# Fitting a minibinder to a DRTGG domain

Greasy side chains gain from being buried, while charged ones pay a price for leaving water unless they find a polar partner. This site on a DRTGG domain-containing protein from a Spirochaetales bacterium presented both kinds together: leucine, valine and methionine on helices, with acidic residues beside them and in an adjoining loop. A binder had to accommodate both on one face.

Target sequence: MTFSDVLDAVSAEILNKGKNFESQKIRHIVACDLMSDVLVTEYEEILLVTSLPSEQTARTADMVGAAGILLVNGKAAQSGLAELCRKQNLTLLRTPCSTFETCWRLGGRQGALS

Starting design, an 89-residue minibinder: GTFRPLALQVDSDDEFFLILEVTSNGESRTYRLRVRPEYDDDDDDGYVEATFTIYDSDHHVIATARETLKASRKHIHRQALRFAREELQ

Folding the sequences together gives this model.
């Protein structure tokens, strides 16, 4: 799955294109609003799906080597989040979809493979 | 018992802290894990010396280690958690 697939699945808006945006693979979806639970992930090349629009989300995503962040529920990125994503070359997307709708639409594409 | 990171604190480019909770027999204790990688260059595929230090809630050093690791934040982070899990459980 690529970021192009994500854009199509959930009608996402690009807030920041990370380095290698067009070629970056997404192998796992992690949907979580509790960053302490994200800190323990051992999955690789994750898309972090969250409603938490703060700077802490970018710090956590960078720490675990996430491929990108997808904000749900139409949440606007706080300025600290957007700024850190730019500095870290971390893809930041935004969808009007709810968490459940996002996971359902993305899981339909990935769940067929797993 | 359980071992759980509670928070990530990034104070500078030179170090970060993880706040850790360890629960055993219904009793919880909080520790602070300091992670300090010493970067010699900008190559993320190279290696770095990283120092891990665990402090208790009274700021006493519980354990420390120095390891040569891949110069990648996620690998340093994962090894730091392994170190703390082994020392605190």
């Amino acid at each position: 799955m690529t970021f192009s697939d994500v854009l199509d699945a959930v009608s996402a808006e690009i807030l920041n294109k990370g380095k290698n945006f067009e070629s970056q693979k997404i192998r796992h979806i992690v949907a979580c609003d509790l960053m302490s639970d994200v800190l323990v992930t051992e999955y690789e090349e994750i898309l972090l799906v969250t409603s938490l629009p703060s700077e802490q989300t970018a710090r956590t995503a960078d720490m675990v080597g996430a491929a990108g962040i997808l904000l749900v529920n139409g949440k606007a990125a706080q300025s600290g989040l957007a700024e850190l994503c730019r500095k870290q070359n971390l893809t930041l997307l935004r969808t009007p979809c709810s968490t459940f709708e996002t996971c359902w639409r993305l899981g339909g594409r990935q769940g067929a493979l797993s | 018992g359980t071992f759980r990171p509670l928070a990530l604190q990034v104070d500078s480019d030179d170090e970060f802290f993880l706040i850790l909770e360890v629960t055993s027999n219904g009793e919880s204790r909080t520790y602070r894990l300091r992670v300090r990688p010493e970067y010699d260059d900008d190559d993320d595929d190279g290696y770095v010396e990283a120092t891990f230090t665990i402090y208790d809630s009274d700021h006493h050093v519980i354990a420390t280690a120095r390891e040569t690791l891949k110069a990648s934040r996620k690998h340093i982070h994962r090894q730091a958690l392994r170190f703390a899990r082994e020392e605190l459980q």

All structures and binding outcomes here are computer predictions, not measurements. Each variant was made from the running best, initially the starting design, and compared with it.

## F16R

The binder's Phe16, on the second strand, rested against the target's Met63. The F16R variant's affinity was estimated to be far lower than that of the running best. No reliable pose emerged. A charged side chain was probably a poor replacement for an aromatic ring beside methionine.

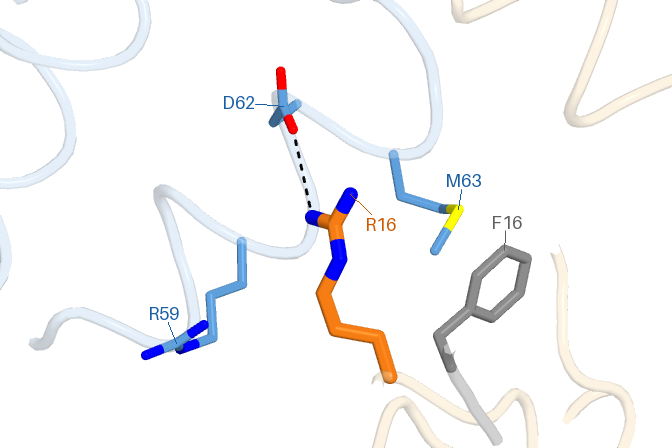
F16R near the target's Arg59, Asp62 and Met63, with the old side chain gray, the new one orange and target residues blue. The close-ups each come from a single predicted structure, whose polar contacts are dashed; the description keeps to bonds found in a majority of the models.

## L6T, L8H and K74E

On the binder's first strand, Leu6 grazed the target's Ser36, while Leu8 lay against Leu39, Arg59 and Met63 and made a backbone hydrogen bond to Gln56. Lys74, on the binder's helix, paired with the target's Glu44 and touched Val64 and Gly65.

With all three substitutions, predicted binding was much weaker, and the binder could not be placed with confidence. A more polar residue at 8 and an acid facing Glu44 were both plausible causes.

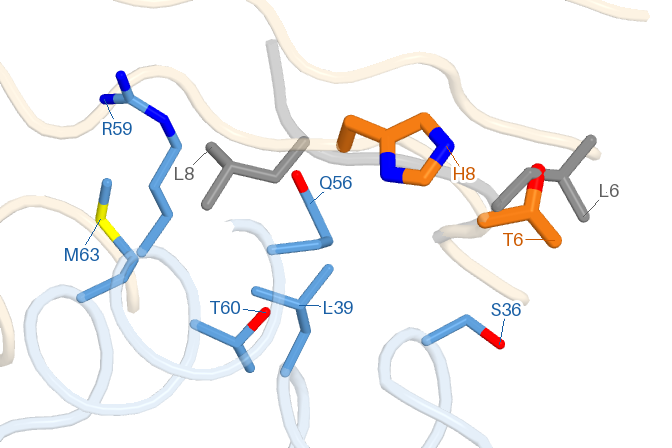
L8H and L6T, overlaid on the earlier pose, near the target's Ser36, Leu39, Arg59 and Met63.

## H77Y

His77, on the binder's helix, hydrogen-bonded to the backbone of the target's Leu39 and touched Met63. Computed affinity after H77Y stood above that of the running best, and the substitution was kept.

Tyrosine preserved both interactions and also packed against Leu39. The binder's Pro5 gained contact with that leucine too, and its Arg4 formed a salt bridge with the target's Asp37. The larger ring probably covered more hydrophobic surface while still offering a hydrogen-bond donor.

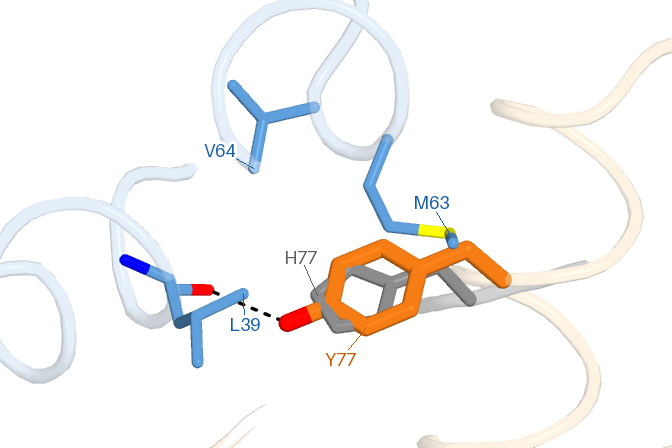
H77Y beside the target's Leu39, Met63 and Val64.

## L6V and S72K

The binder's Leu6 only brushed the target's Ser36 and Leu39, and Ser72, in a loop, had no lasting contact. This variant's affinity was estimated to be higher than that of the running best, so both substitutions were carried forward.

Val6 remained marginal and Lys72 found no steady partner. The binder's Arg78 gained a hydrogen bond to the backbone of the target's Val64, while Lys74 lost contact with that valine. The contacts did not reveal which substitution helped.

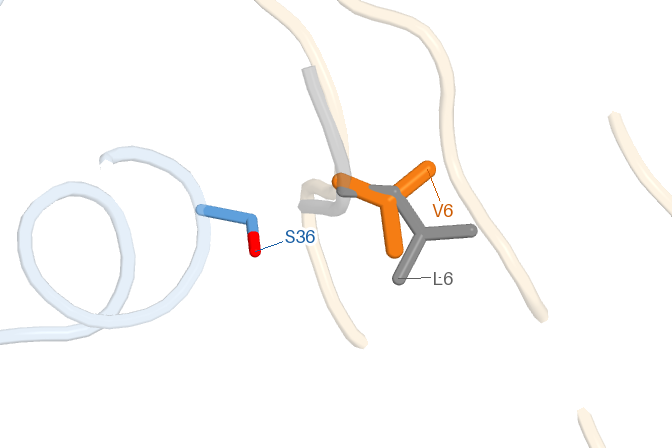
L6V near the target's Ser36.

## R73L

Arg73, on the binder's helix, lay against the target's Asp62 and Met63 and formed a salt bridge with the aspartate. In the R73L variant, modelled binding was far weaker than in the running best.

Leucine touched the same residues but could not pair with the acid, and the binder's Arg78 lost its hydrogen bond to Val64. Those polar interactions may have mattered in this particular background.

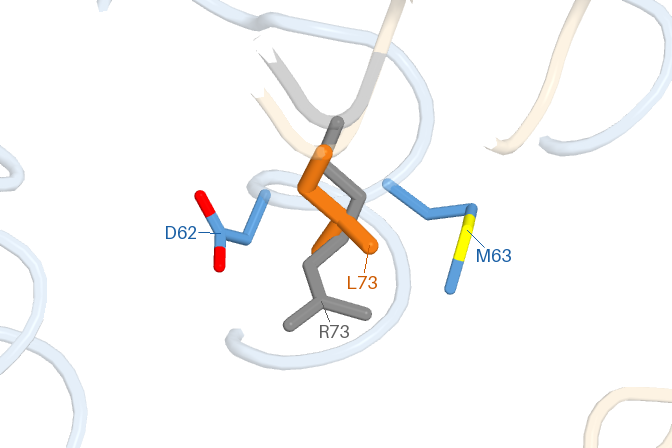
R73L beside the target's Asp62 and Met63.

## P5L and R78K

The binder's Pro5, on the first strand, sat against the target's Leu39 and Val40. Its helical Arg78 paired with Glu44 and hydrogen-bonded to the Val64 backbone. Predicted affinity after these substitutions fell well below that of the running best.

Leu5 retained proline's partners, but Lys78 exchanged arginine's for a hydrogen bond to the Thr41 backbone. The binder's Arg4 also lost its salt bridge. Lysine's lone amino group may have spanned the site poorly, though P5L could have contributed.

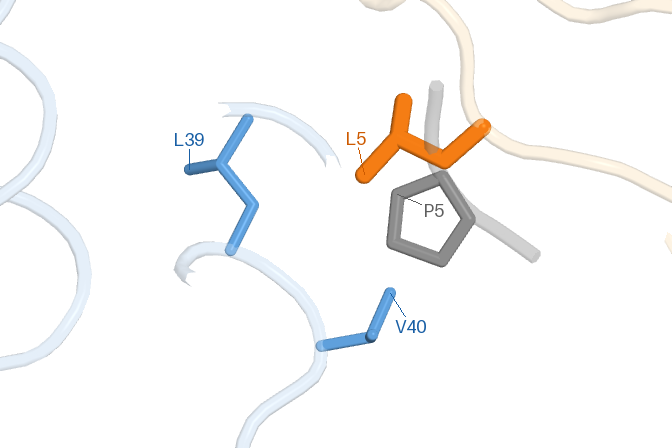
P5L beside the target's Leu39 and Val40.

## F16G

Here the binder's Phe16, which lay against the target's Met63, became glycine. The variant's affinity was estimated to be far below that of the running best, with no dependable pose. Like arginine, glycine removed the hydrophobic ring, and its flexibility may also have loosened the strand.

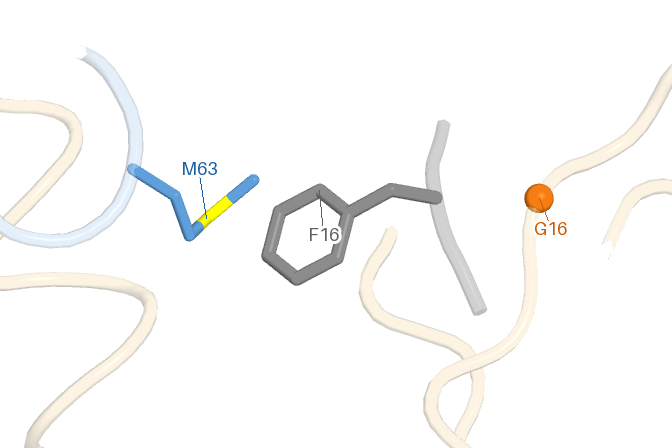
F16G, overlaid on the earlier pose, near the target's Met63.

## L8W, Y77I and R78S

The binder's Leu8 and Tyr77 both covered the target's Leu39 and Met63, with Tyr77 also hydrogen-bonding to the Leu39 backbone. Arg78 engaged Glu44 and Val64. Binding in this variant was predicted to be much weaker.

The pose shifted. Trp8 reached further, to the target's Met35 and Thr60, but Ile77 lacked the hydrogen bond and Ser78 had no steady contact. The binder's Arg4 and Pro5 lost interactions too. New contacts elsewhere apparently could not compensate.

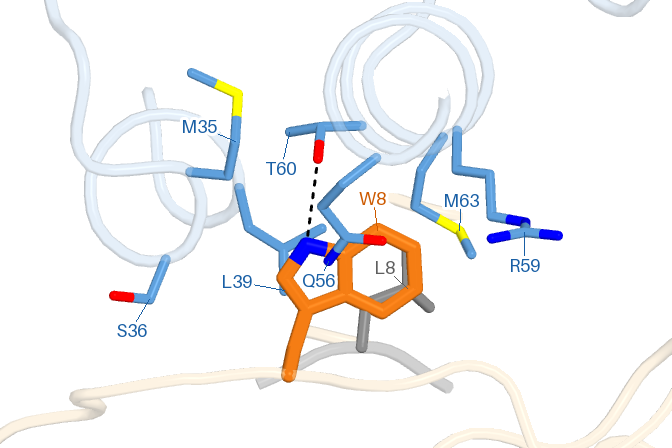
L8W among the target's Met35, Leu39, Gln56, Arg59, Thr60 and Met63.

## L8Y

The binder's Leu8 nestled among the target's Leu39, Arg59 and Met63, its backbone bonded to Gln56. Computed affinity after L8Y stood far below that of the running best.

Tyrosine added hydrogen bonds to the target's Thr60 but lost the one to Gln56. The binder's Val10 came away from Arg59, and Tyr77 lost its packing against Leu39. A bulky ring here probably displaced its neighbors, consistent with the shift in the tryptophan variant.

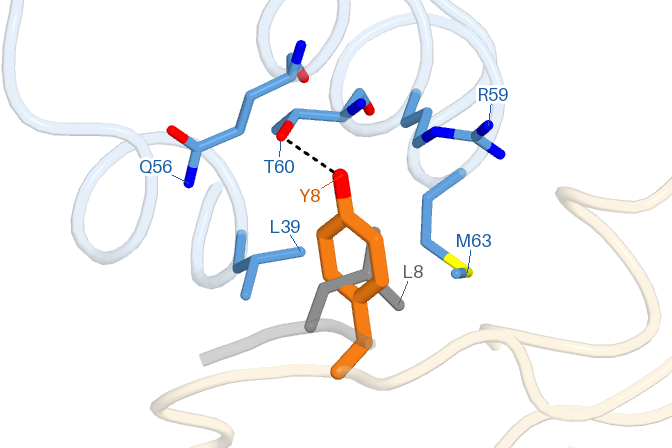
L8Y among the target's Leu39, Gln56, Arg59, Thr60 and Met63.

## V6K, R73W and R78N

The binder's Val6 skimmed the target's Ser36 and Leu39, while Arg73 and Arg78 formed salt bridges with Asp62 and Glu44, respectively. The triple variant's affinity was estimated to be much lower than that of the running best. Its placement was too uncertain to read contacts, but removing both arginines at once was a plausible cause.

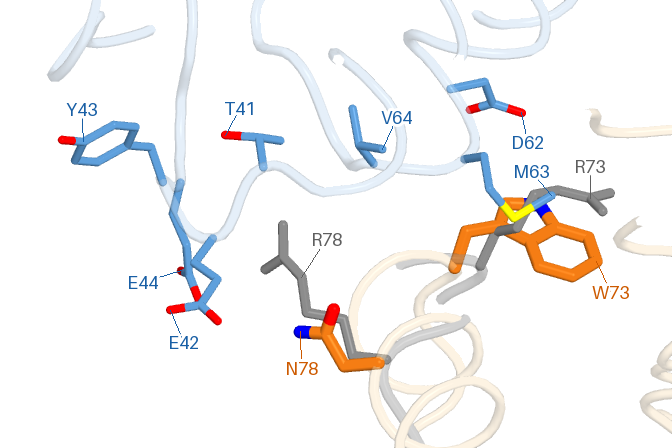
R73W and R78N near the target's Thr41, Glu44, Asp62, Met63 and Val64.

## K74S

The binder's Lys74 formed a salt bridge with the target's Glu44 and touched Gly65. In the K74S variant, predicted binding was stronger, and it became the running best.

Serine hydrogen-bonded to Glu44 and touched Val64. The binder's Lys72 now paired with Glu44, while Arg78 packed against that acid and gained a hydrogen bond to the Thr41 backbone. A small polar residue seemed to make room for its charged neighbors.

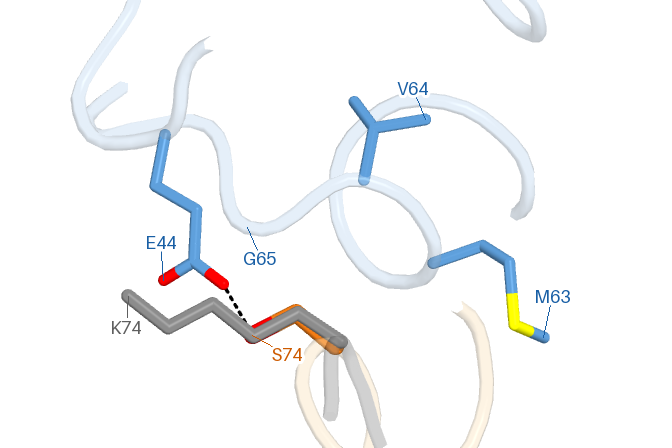
K74S near the target's Glu44, Met63, Val64 and Gly65.

## E86R

Glu86, near the end of the binder's helix, had no steady contact with the target. Predicted affinity after E86R stood about level with that of the running best, which was retained. Arginine found no partner either, suggesting that this position was too remote for its charge to matter.

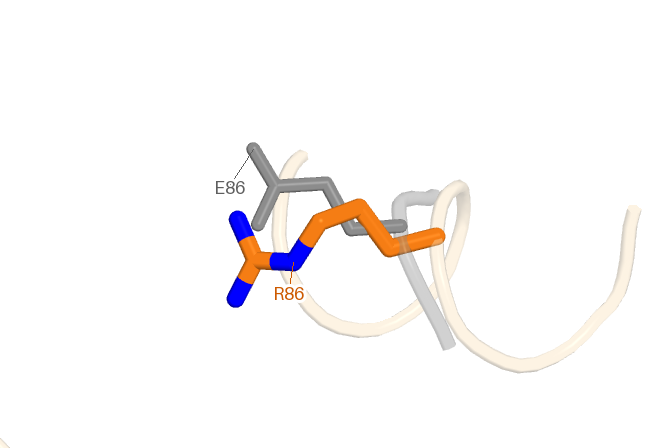
E86R, with no target residue near enough to draw.

## R78A

The binder's Arg78 now hydrogen-bonded to the backbones of the target's Thr41, Tyr43 and Val64 and paired with Glu44. The R78A variant's affinity was estimated to be lower than that of the running best.

Alanine made no lasting contact, and the binder's Lys72 and Ser74 also lost their bonds to Glu44. This single substitution suggested that arginine both gripped the acidic loop and organized its own neighbors.

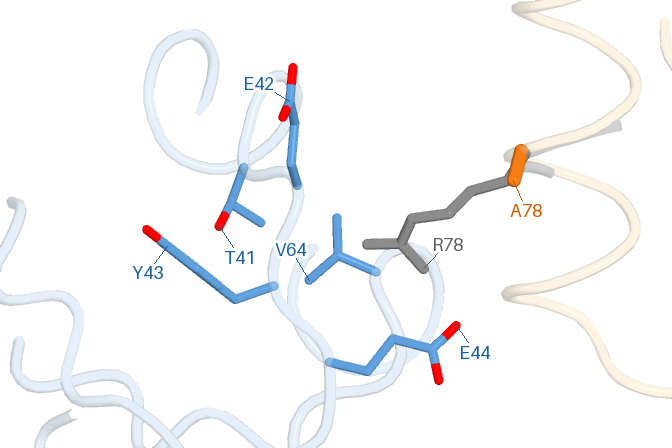
R78A near the target's Thr41, Glu42, Tyr43, Glu44 and Val64.

## F16R and S74L

The binder's Phe16 touched the target's Met63, and Ser74 hydrogen-bonded to Glu44 beside Val64. With both replaced, modelled binding was far weaker than in the running best.

Arg16 formed a salt bridge with the target's Asp62 but left Met63, as did the binder's Arg73. Leu74 lay against Glu44 and Val64 without a hydrogen bond, and Arg78 lost its bond to Thr41. F16R had already fared poorly alone, so leucine's share was unclear.

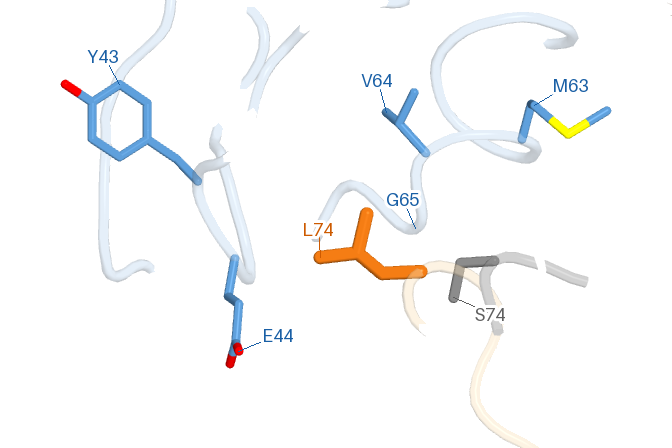
S74L near the target's Tyr43, Glu44, Met63, Val64 and Gly65.

## Y47R

Tyr47, on the binder's fourth strand, made no persistent target contact. Computed affinity after Y47R stood close to that of the running best, and the substitution was not kept. Arginine likewise stayed out of the interface, which probably explained the indifference.

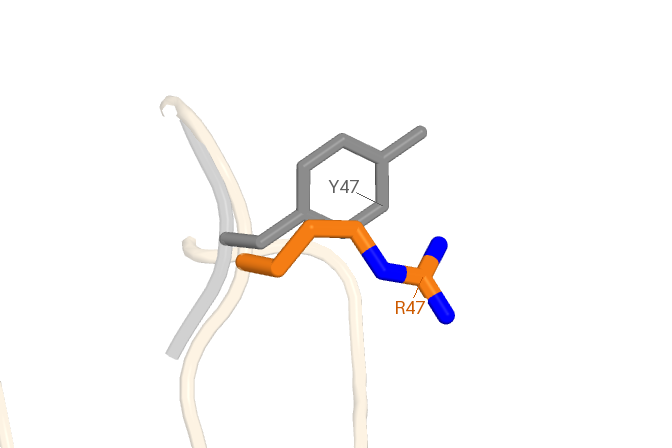
Y47R, with no target residue in drawing range.

## R73Y, S74R and R78K

On the binder's helix, Arg73 paired with the target's Asp62, Ser74 bonded to Glu44, and Arg78 held both Glu44 and nearby backbone. This variant's affinity was estimated to be far lower than that of the running best.

Tyr73 touched only Met63, and Arg74 only Gly65. Lys78 kept the Glu44 salt bridge without the backbone hydrogen bonds, and the binder's Lys72 lost Glu44. Positive charge alone apparently could not preserve the network, though no one substitution could be blamed.

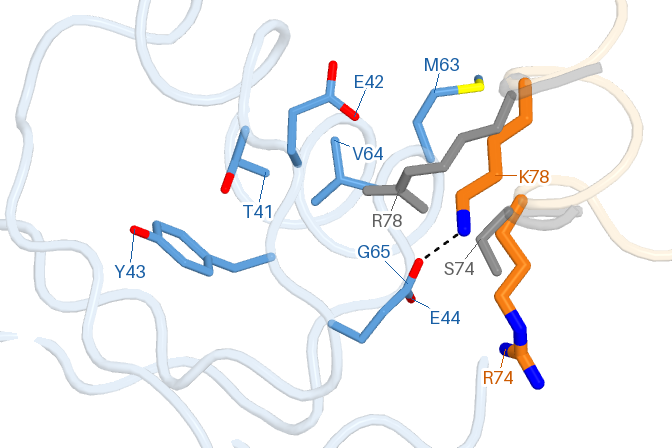
S74R and R78K near the target's Thr41, Tyr43, Glu44, Val64 and Gly65.

## P5K and R78L

The binder's Pro5 covered the target's Leu39 and Val40, while Arg78 engaged the acidic loop. Predicted binding in this variant was much weaker, and no trustworthy pose was found. Either mismatch could have been responsible: a charge facing hydrophobic residues, or a hydrocarbon facing hydrogen-bond acceptors.

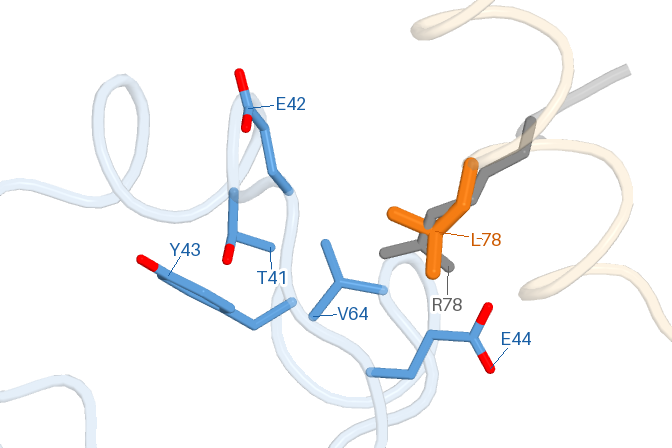
R78L near the target's Thr41, Glu42, Tyr43, Glu44 and Val64.

## V6L, P37I and R73L

The binder's Val6 lightly touched the target's Ser36 and Leu39, its Pro37 on the third strand had no steady contact, and its Arg73 paired with Asp62 beside Met63. Computed affinity after these substitutions stood above that of the running best, and all three were kept.

Leu6 remained peripheral, Ile37 made no stable contact, and Leu73 packed against Asp62 and Met63 without a salt bridge. The contacts did not explain the gain. R73L had fared poorly alone, so its effect may have depended on the accompanying substitutions or on K74S, adopted in between.

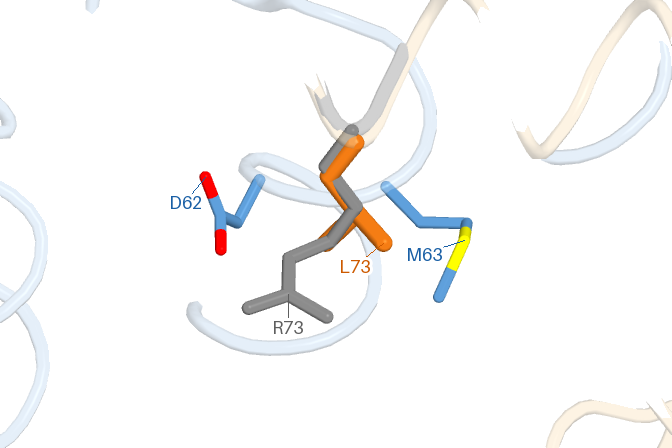
R73L alongside the target's Asp62 and Met63.

## The final design

That variant was the best overall, with a confidently modelled interface and predicted binding far stronger than the starting design's. It carried P37I, S72K, R73L, K74S and H77Y, with position 6 back at leucine.

Final sequence: GTFRPLALQVDSDDEFFLILEVTSNGESRTYRLRVRIEYDDDDDDGYVEATFTIYDSDHHVIATARETLKAKLSHIYRQALRFAREELQ

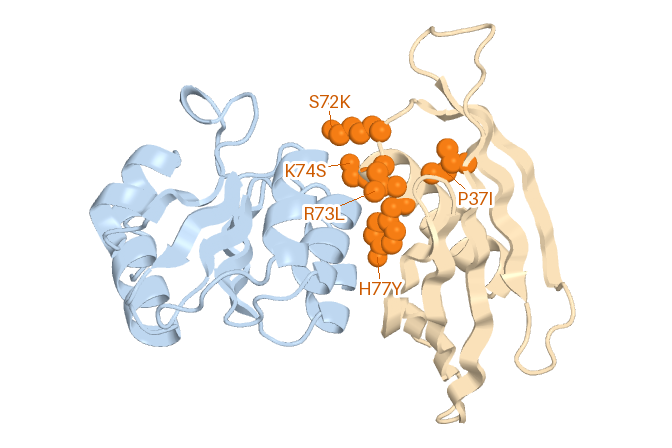
The final complex, with the target pale blue, the binder pale orange and side chains that differ from the start as orange spheres.

## What this target wants

The predictions favored hydrophobic cover over the target's Leu39, Val40 and Met63, supplied by the binder's Pro5, Leu8, Phe16 and Tyr77. Position 8 suited leucine over bulky rings, and 16 suited phenylalanine over arginine or glycine. Position 77 suited an aromatic hydrogen-bond donor reaching the Leu39 backbone.

At the target's acidic loop, they favored arginine at binder position 78, pairing with Glu44 and bonding to nearby backbone, supported by a small polar Ser74 and by Lys72. Every variant that replaced Arg78 had lower predicted affinity. Position 73 accepted arginine or leucine depending on context. The binder's Arg4 and Asp13 made further salt bridges to the target's Asp37 and Lys87, but were never varied.

The predictions argued against putting charge on the hydrophobic patch, crowding position 8 or giving up Arg78's hydrogen bonds, and showed no clear benefit from adding arginine at the remote positions 47 and 86.